The surface this nanobody covers is a patch of beta strands and adjoining loop residues on its target, a DUF3617 family protein from Sphingomonadales. Every structure and outcome here reflects a computed view of the interface, and none comes from a laboratory measurement.

Target sequence: MAAAVAGTLLLAPAAAQSPSMAMLGTLQTGQWDIRYREGSAATRLCVRTGREFIQLKHGGAGACSRFVVEDAPGMVTVQYTCRGNGYGRTSIRRETPALVQIESQGIADGQPFALTAEARRTGACR

Starting nanobody: EVQLVESGGGLVQAGGSLRLSCVASGIALGNDAYAWYRQPPGNERDWVATILADMTKYADSVKGRFTVSRDNAKNTLYLQMNSLEPEDTATYYCWDPKRKIWGQGTLVTVSS

Predicted complex (target, then binder):
């Protein structure tokens, strides 16, 4: 009777160490300028993890739960829920480590929103 | 050209039901956000309901009575309106926040 090979290594999630939304970690850290297609004033954002782009409309990272819908080398799509202040769905497409395209849609303050933005790294955070 | 066309409005007695449709052309609805608004006679346009993918949210005045849904095969949004009250009398509009497009509206009149 052949001894069972220790197949647990073959069944272990060998990729479990890869963080969800790995593409966001490939983005350069620093200050990024965000330009909105709808003509809103440009904003600036200090980027440390790339997750700062997910909730441009709602702000703040810690108050909302997140569900990753798409997680690919060039594209991340995240659905998030902020209890008491609605929810959103954000797609982030990387063109370069210093340039992304963002679409975000949802409900904030009881009103529907949709935004399209281009974000570009411009320097160190101040 | 992207268009949203509402239909299904009409005269209905209080307590009755109607289903409104909003047919999109020039785009696929997909999982994008869309909303229903209503404008009572002589008043401003008020938010009624929003759908984003499978998530929905309703104004307090319509919760439990109205249901928004989407049928991507027909490229159509629906607003099912039950237990209608005279205060629901309004022109109903669908709204595309991504493209900033309104439909032309459909009138709902609820008689007492």
């Amino acid at each position: 009777m052949a001894a069972a090979v220790a197949g647990t290594l073959l069944l272990a999630p060998a990729a479990a160490q890869s963080p969800s939304m790995a593409m966001l970690g490939t983005l350069q850290t620093g200050q990024w300028d965000i330009r909105y297609r709808e003509g809103s004033a440009a904003t600036r954002l200090c980027v440390r993890t790339g997750r700062e782009f997910i909730q441009l409309k709602h702000g703040g990272a810690g108050a909302c739960s997140r569900f990753v819908v798409e997680d690919a080398p060039g594209m991340v799509t995240v659905q998030y829920t902020c209890r008491g202040n609605g929810y959103g769905r954000t797609s982030i497409r990387r063109e370069t480590p210093a340039l992304v395209q963002i679409e975000s849609q949802g409900i904030a303050d009881g009103q529907p929103f949709a935004l399209t933005a281009e974000a570009r790294r411009t320097g160190a955070c101040r | 050209e992207v268009q949203l066309v509402e239909s299904g409005g009409g005269l209905v007695q209080a307590g009755g039901s109607l289903r409104l449709s909003c047919v999109a052309s020039g785009i696929a609805l997909g999982n994008d956000a869309y909303a229903w608004y209503r404008q009572p006679p002589g008043n401003e346009r008020d938010w009624v309901a929003t759908i984003l993918a499978d998530m929905t949210k309703y104004a307090d005045s319509v919760k439990g009575r109205f249901t928004v849904s989407r049928d991507n095969a027909k490229n159509t949004l629906y607003l099912q309106m039950n237990s209608l009250e005279p205060e629901d009398t309004a022109t109903y509009y669908c709204w595309d926040p991504k493209r900033k497009i309104w439909g032309q509206g459909t009138l709902v009149t609820v008689s007492s």

Residues are numbered sequentially along each chain, without an antibody numbering scheme, and CDR1, CDR2 and CDR3 are the binder's variable loops. Each variant makes one replacement in the working design, meaning the best binder so far, and is compared with it.

What is the verdict on M55F: tighter, looser or the same binding? About the same, by prediction. In CDR2, M55 rests against target Q79 and Y87, and phenylalanine does likewise. The backbone hydrogen bonds from binder positions 55 and 56 to Y87 disappear, while binder W47 gains a contact with target G110. These changes may offset one another, and the working design keeps M55.

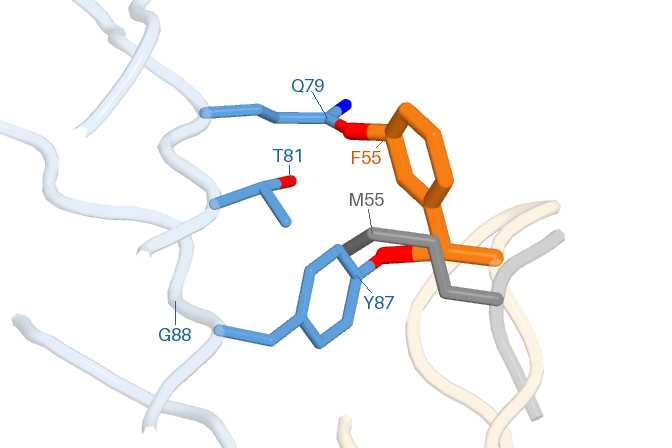
M55F is shown with the old side chain in gray, the new one in orange, and target Q79, T81, Y87 and G88 in blue. The close-ups each come from a single predicted structure, whose polar contacts are dashed; a bond that most other predictions lack is treated as absent in the text.

Might the L52S variant be expected to bind more poorly? Yes, much poorer binding is expected. L52, also in CDR2, lies against target Y87, G88, R89 and Q105, and with serine the binder cannot be placed reliably on the target. A small polar side chain probably leaves bare the surface that leucine covers. L52 stays.

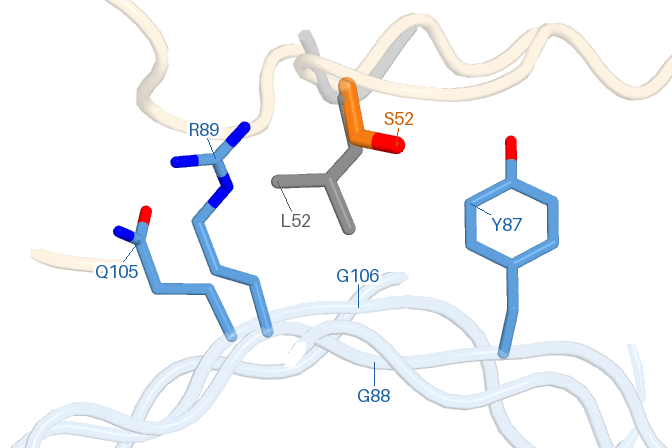
L52S is laid onto the earlier design's pose, beside target Y87, G88, R89, Q105 and G106.

If you tried A33V, what would you anticipate? An improvement in predicted binding. In CDR1, A33 makes a backbone hydrogen bond to target Q105. Valine keeps that bond and also nestles against target Q105 and G106, while binder W47 picks up target I107. The extra methyl groups seem to fill space that alanine leaves open. V33 joins the working design.

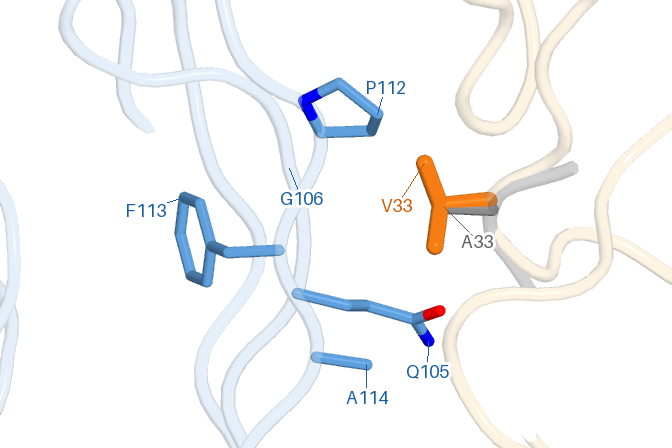
A33V is shown with target Q105, G106, P112, F113 and A114.

Should the A35I variant bind better or worse than the working design? Far worse, according to the prediction. A35 in CDR1 sits against target P112, and isoleucine leaves no dependable model of the complex. The likely reason is that the gap beside the proline ring fits a methyl group but not a large branched side chain. A35 is retained.

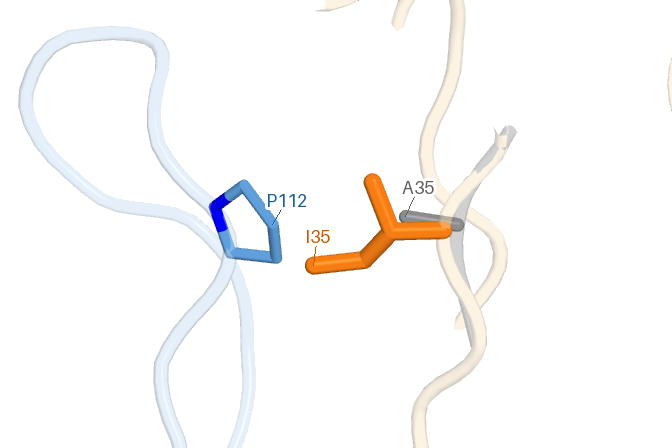
A35I is laid onto the earlier design's pose, next to target P112.

Is binding tighter, looser or the same with M55Y? It is predicted to be about the same. Tyrosine stays against target Y87 and trades methionine's contact with target Q79 for one with I107. The backbone hydrogen bonds to Y87 go again, and binder V33 loses touch with target G106. Position 55 appears to accept aromatic rings without profiting from them, so methionine remains.

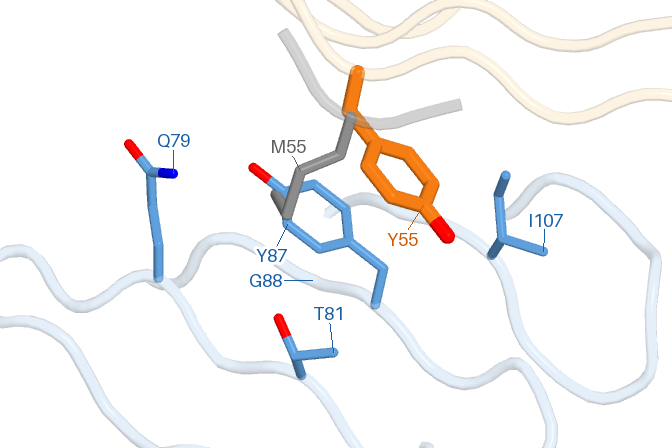
M55Y is shown with target Q79, T81, Y87, G88 and I107.

Would you expect P97H to weaken binding? Yes, the predicted loss is large. P97 in CDR3 only grazes target P112, F113 and A114, yet histidine leaves the binder's placement uncertain. Such light contacts hardly explain so large an effect. Proline's restricted backbone may shape the loop, or the histidine ring may lack room. The working design keeps P97.

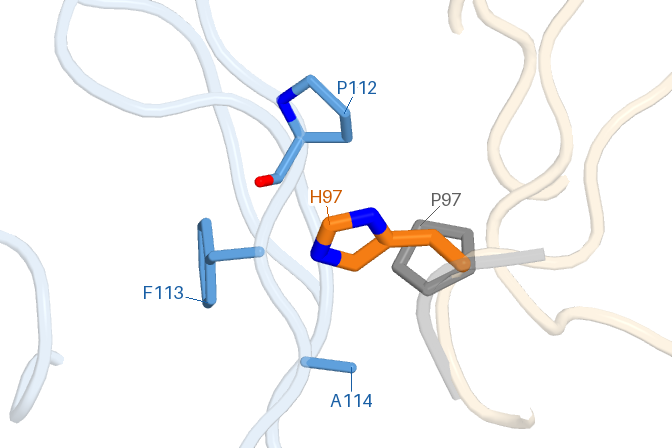
P97H is shown with target P112, F113 and A114.

What outcome would you anticipate from N31E? Essentially no change in computed binding. N31 in CDR1 just brushes target R89, whereas glutamate forms a salt bridge with it. The charges are complementary, but their attraction may only repay the cost of drawing them away from water. The replacement is not carried forward.

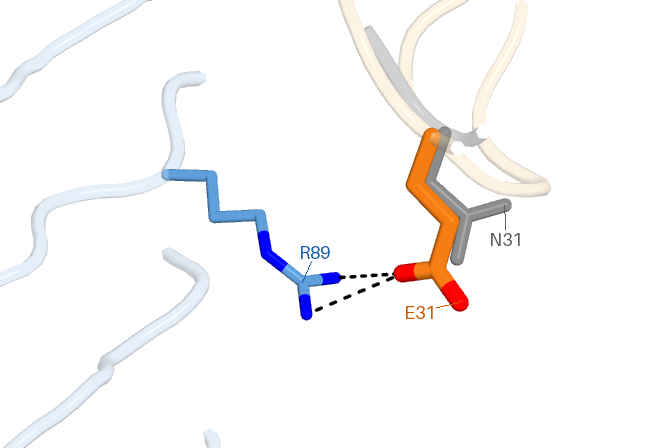
N31E is shown with target R89.

Would a K100N variant bind better or worse than the working design? Worse; predicted binding drops. Neither lysine nor asparagine holds a steady contact with the target from this CDR3 position, and the change elsewhere is a new contact between binder W95 and target P112. The contacts do not explain the decline. K100 stays.

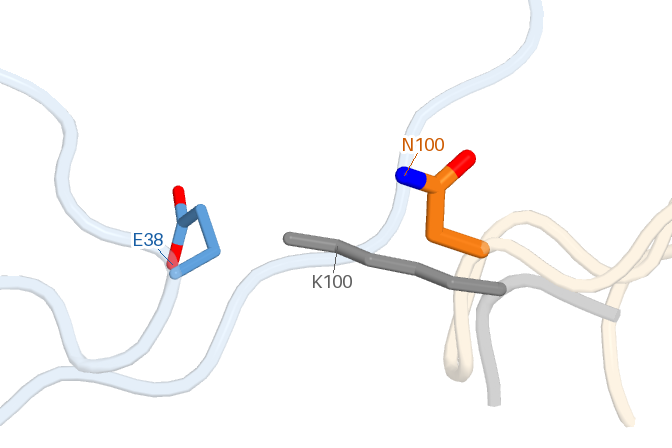
K100N is shown with target E38.

What is your verdict on L52I: tighter, looser or the same? Tighter, as modelled. Isoleucine keeps leucine's contacts with target Y87 and Q105, but leans toward G106 and I107 in place of G88 and R89. Its neighbours adjust too. Binder V33 exchanges target G106 for P112, and binder M55 leaves target Q79. Framework residue W47 moves from target I107 to G110, hydrogen bonding to its backbone.

Isoleucine is as large and nonpolar as leucine but branches nearer the backbone, so the gain plausibly comes from shape and the resettling around it. I52 enters the working design.

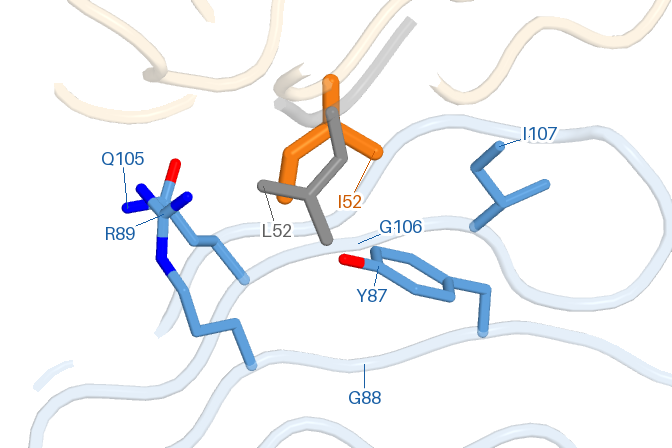
L52I is shown with target Y87, G88, R89, Q105, G106 and I107.

Might the N31D variant bind more poorly? No; binding is expected to be similar. Binder N31 now makes a backbone hydrogen bond to target R89, and aspartate keeps it while adding a salt bridge. As with glutamate, pairing a charge with this arginine brings no clear predicted benefit. N31 remains.

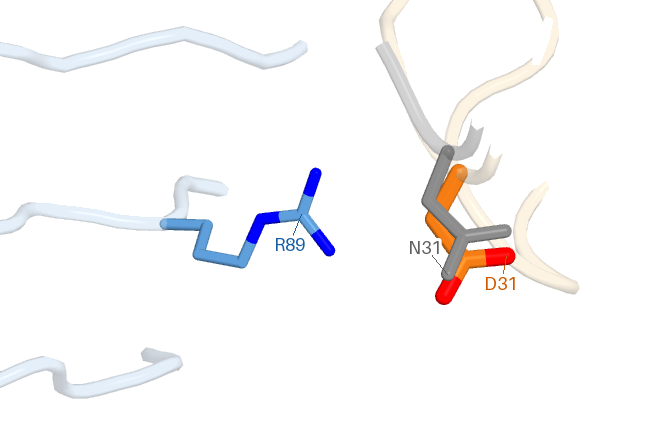
N31D is shown with target R89.

If you tried K98W, what would you expect for binding? A predicted improvement. In the working design, K98 of CDR3 touches target A114, and its starting salt bridge with target E103 is already absent. Tryptophan spreads across target E103, S104, Q105, A114 and L115, and hydrogen bonds to Q105. Its broad, rigid ring probably covers these strands better than a thin, flexible lysine can. W98 is carried forward.

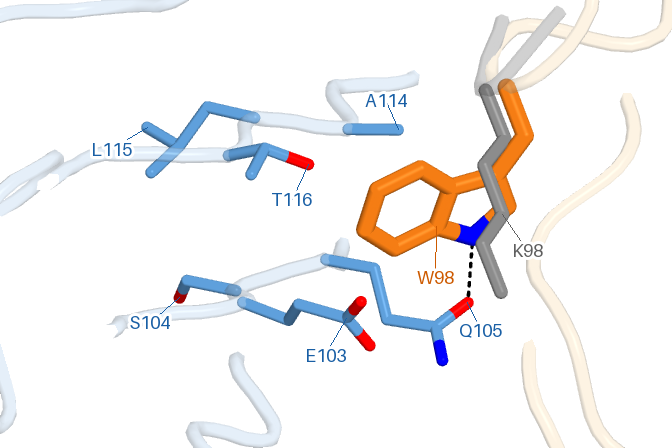
K98W is shown with target E103, S104, Q105, A114, L115 and T116.

Does I52M make for a better or worse binder? Neither; predicted binding is about the same. Methionine keeps target Y87 and Q105, gives up G106 and I107, and reaches Q79, G88 and R89. Binder V33 shifts from target P112 to G106, and binder W47 gains target I107 and P112. Hydrogen bonds from binder Y37 to target Q111 and from W47 to target G110 are lost. Another sizeable nonpolar side chain seems to support a different but comparable fit. I52 stays.

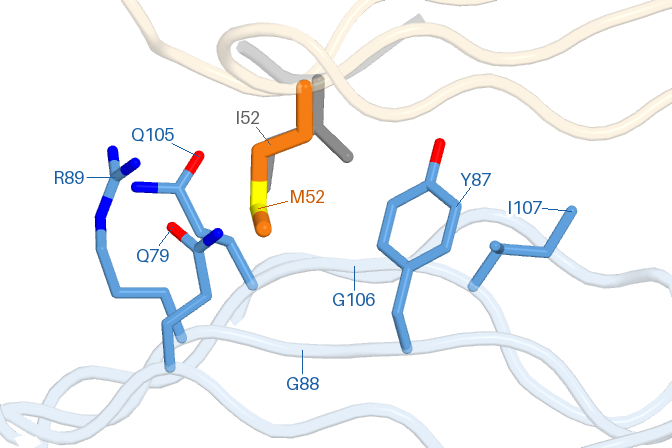
I52M is shown with target Q79, Y87, G88, R89, Q105, G106 and I107.

Does P97V leave binding tighter, looser or the same? Looser, by prediction. Proline contacts target P112, and valine extends this to F113 and A114. However, binder D32 loses its salt bridge with target R89 and its close fit against Q105, while binder V33 loses P112. A local gain in CDR3 apparently unsettles CDR1, which fits the idea that proline helps position the loops. P97 is retained.

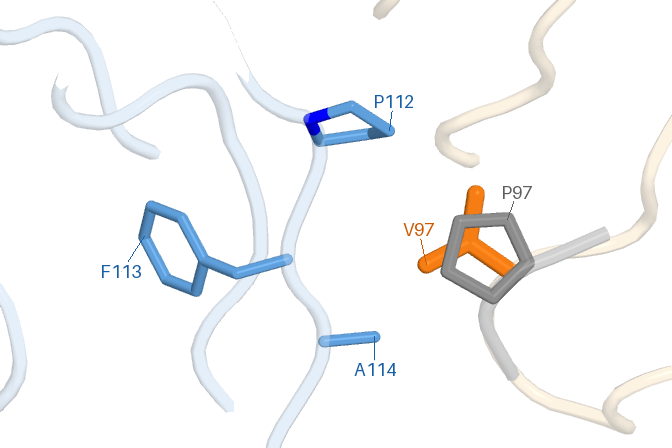
P97V is shown with target P112, F113 and A114.

Is poorer binding to be expected from T50L? Yes, the prediction is much poorer. T50 in CDR2 tucks against target I107 and P112 and hydrogen bonds to the backbone of target G110. With leucine, no trustworthy bound arrangement emerges. Leucine is larger and has no hydroxyl, so crowding and the loss of that bond are both plausible causes. T50 stays.

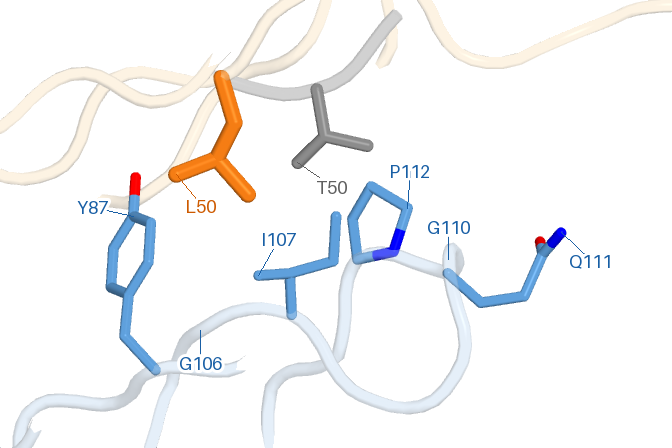
T50L is shown with target Y87, G106, I107, G110, Q111 and P112.

What would you anticipate from I52T? A steep decline in predicted binding. Where isoleucine spans target Y87, Q105, G106 and I107, threonine reaches only Y87. Binder D32 also loses its salt bridge with target R89 and its snug contact with Q105. Threonine branches as isoleucine does, which suggests that branching is of little use here without nonpolar bulk. The working design keeps I52.

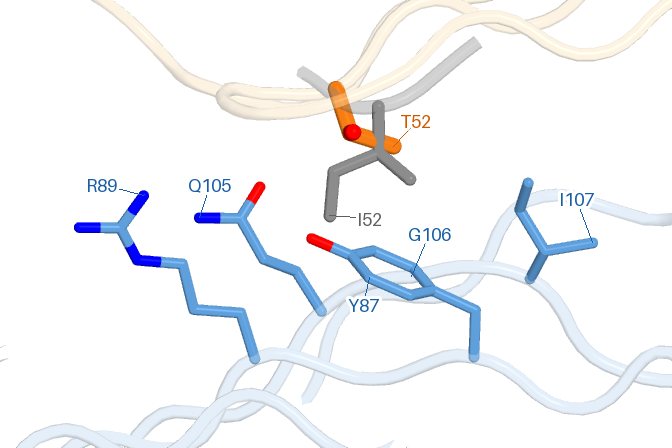
I52T is shown with target Y87, R89, Q105, G106 and I107.

If you ordered the T50D variant, should you expect better or worse binding? Far worse; computed binding drops sharply. Threonine's fit against target I107, P112 and G110 gives way to a complex that cannot be modelled with any certainty. Aspartate would bring a negative charge close to nonpolar side chains, and once ionized it cannot donate a hydrogen bond as a hydroxyl can. Either could account for the loss, and T50 remains.

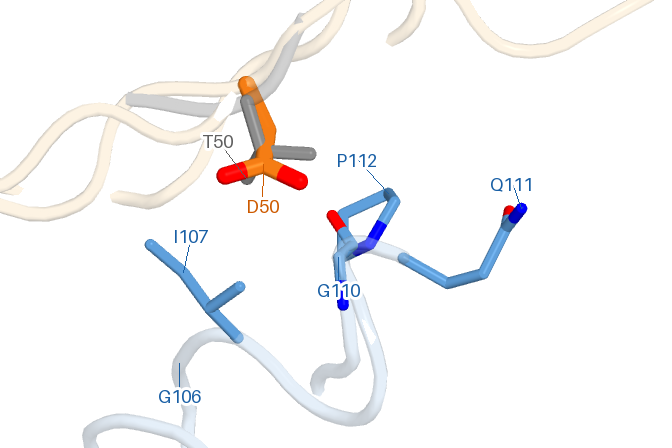
T50D is laid onto the earlier design's pose, beside target G106, I107, G110, Q111 and P112.

What is the verdict on T50F: tighter, looser or the same? Much looser, as predicted. Phenylalanine keeps target I107 and reaches Y87, but lacks threonine's contact with P112 and its bond to G110. Binder V33 also loses P112, and binder W47 loses its own bond to G110 and its contact with target Q111. The ring seems too bulky to let this region close up. T50 is kept.

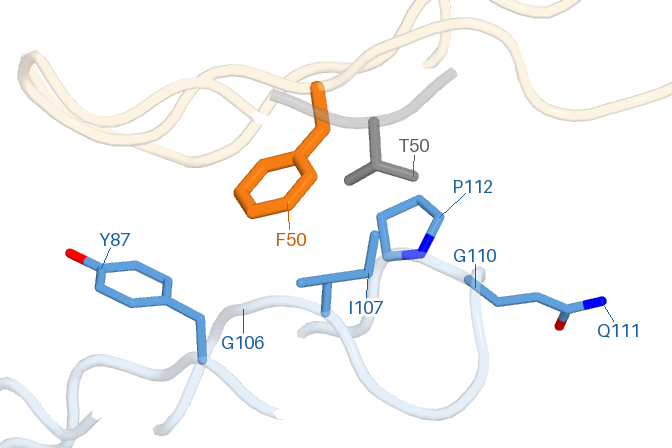
T50F is shown with target Y87, G106, I107, G110, Q111 and P112.

The best design overall carries A33V, L52I and K98W. It is predicted to bind far better than the starting nanobody, and its interface is modelled with confidence.

Final sequence: EVQLVESGGGLVQAGGSLRLSCVASGIALGNDVYAWYRQPPGNERDWVATIIADMTKYADSVKGRFTVSRDNAKNTLYLQMNSLEPEDTATYYCWDPWRKIWGQGTLVTVSS

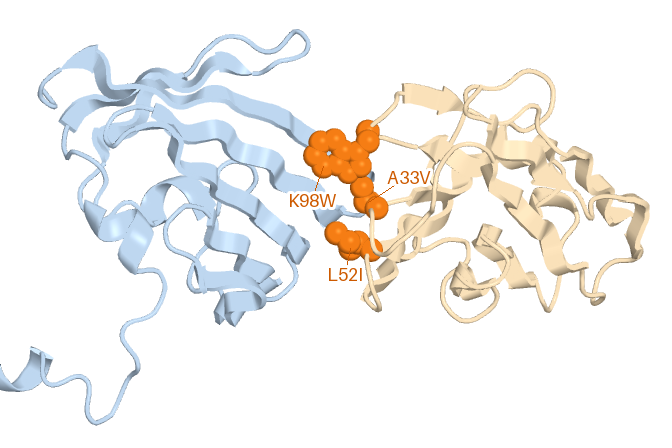
The whole final complex is shown with the target in pale blue, the binder in pale orange, and the side chains changed by A33V, L52I and K98W as orange spheres.

Against this target, the predictions favor a binder that covers the strands with well-fitted, largely nonpolar side chains: valine at 33 against target Q105, tryptophan at 98 across target E103 to Q105, A114 and L115, and a sizeable hydrophobic residue at 52 against target Y87 and Q105. At 52, isoleucine improves on leucine and methionine does about as well as isoleucine, while serine and threonine fare far worse.

Around target G110 and P112, the predictions favor compact binder residues: alanine at 35, threonine with its hydroxyl at 50, and proline at 97. Polar contacts complete the modelled interface, from binder D32 to target R89 and Q105, binder Y37 to target Q111, and binder W47 to target G110, though those binder residues are never varied. Aromatic rings at binder position 55 and negative charges at 31 make little difference. The changes to avoid, by prediction, are extra bulk at 35 or 50, a negative charge at 50, small polar residues at 52, histidine or valine at 97, and asparagine in place of K100.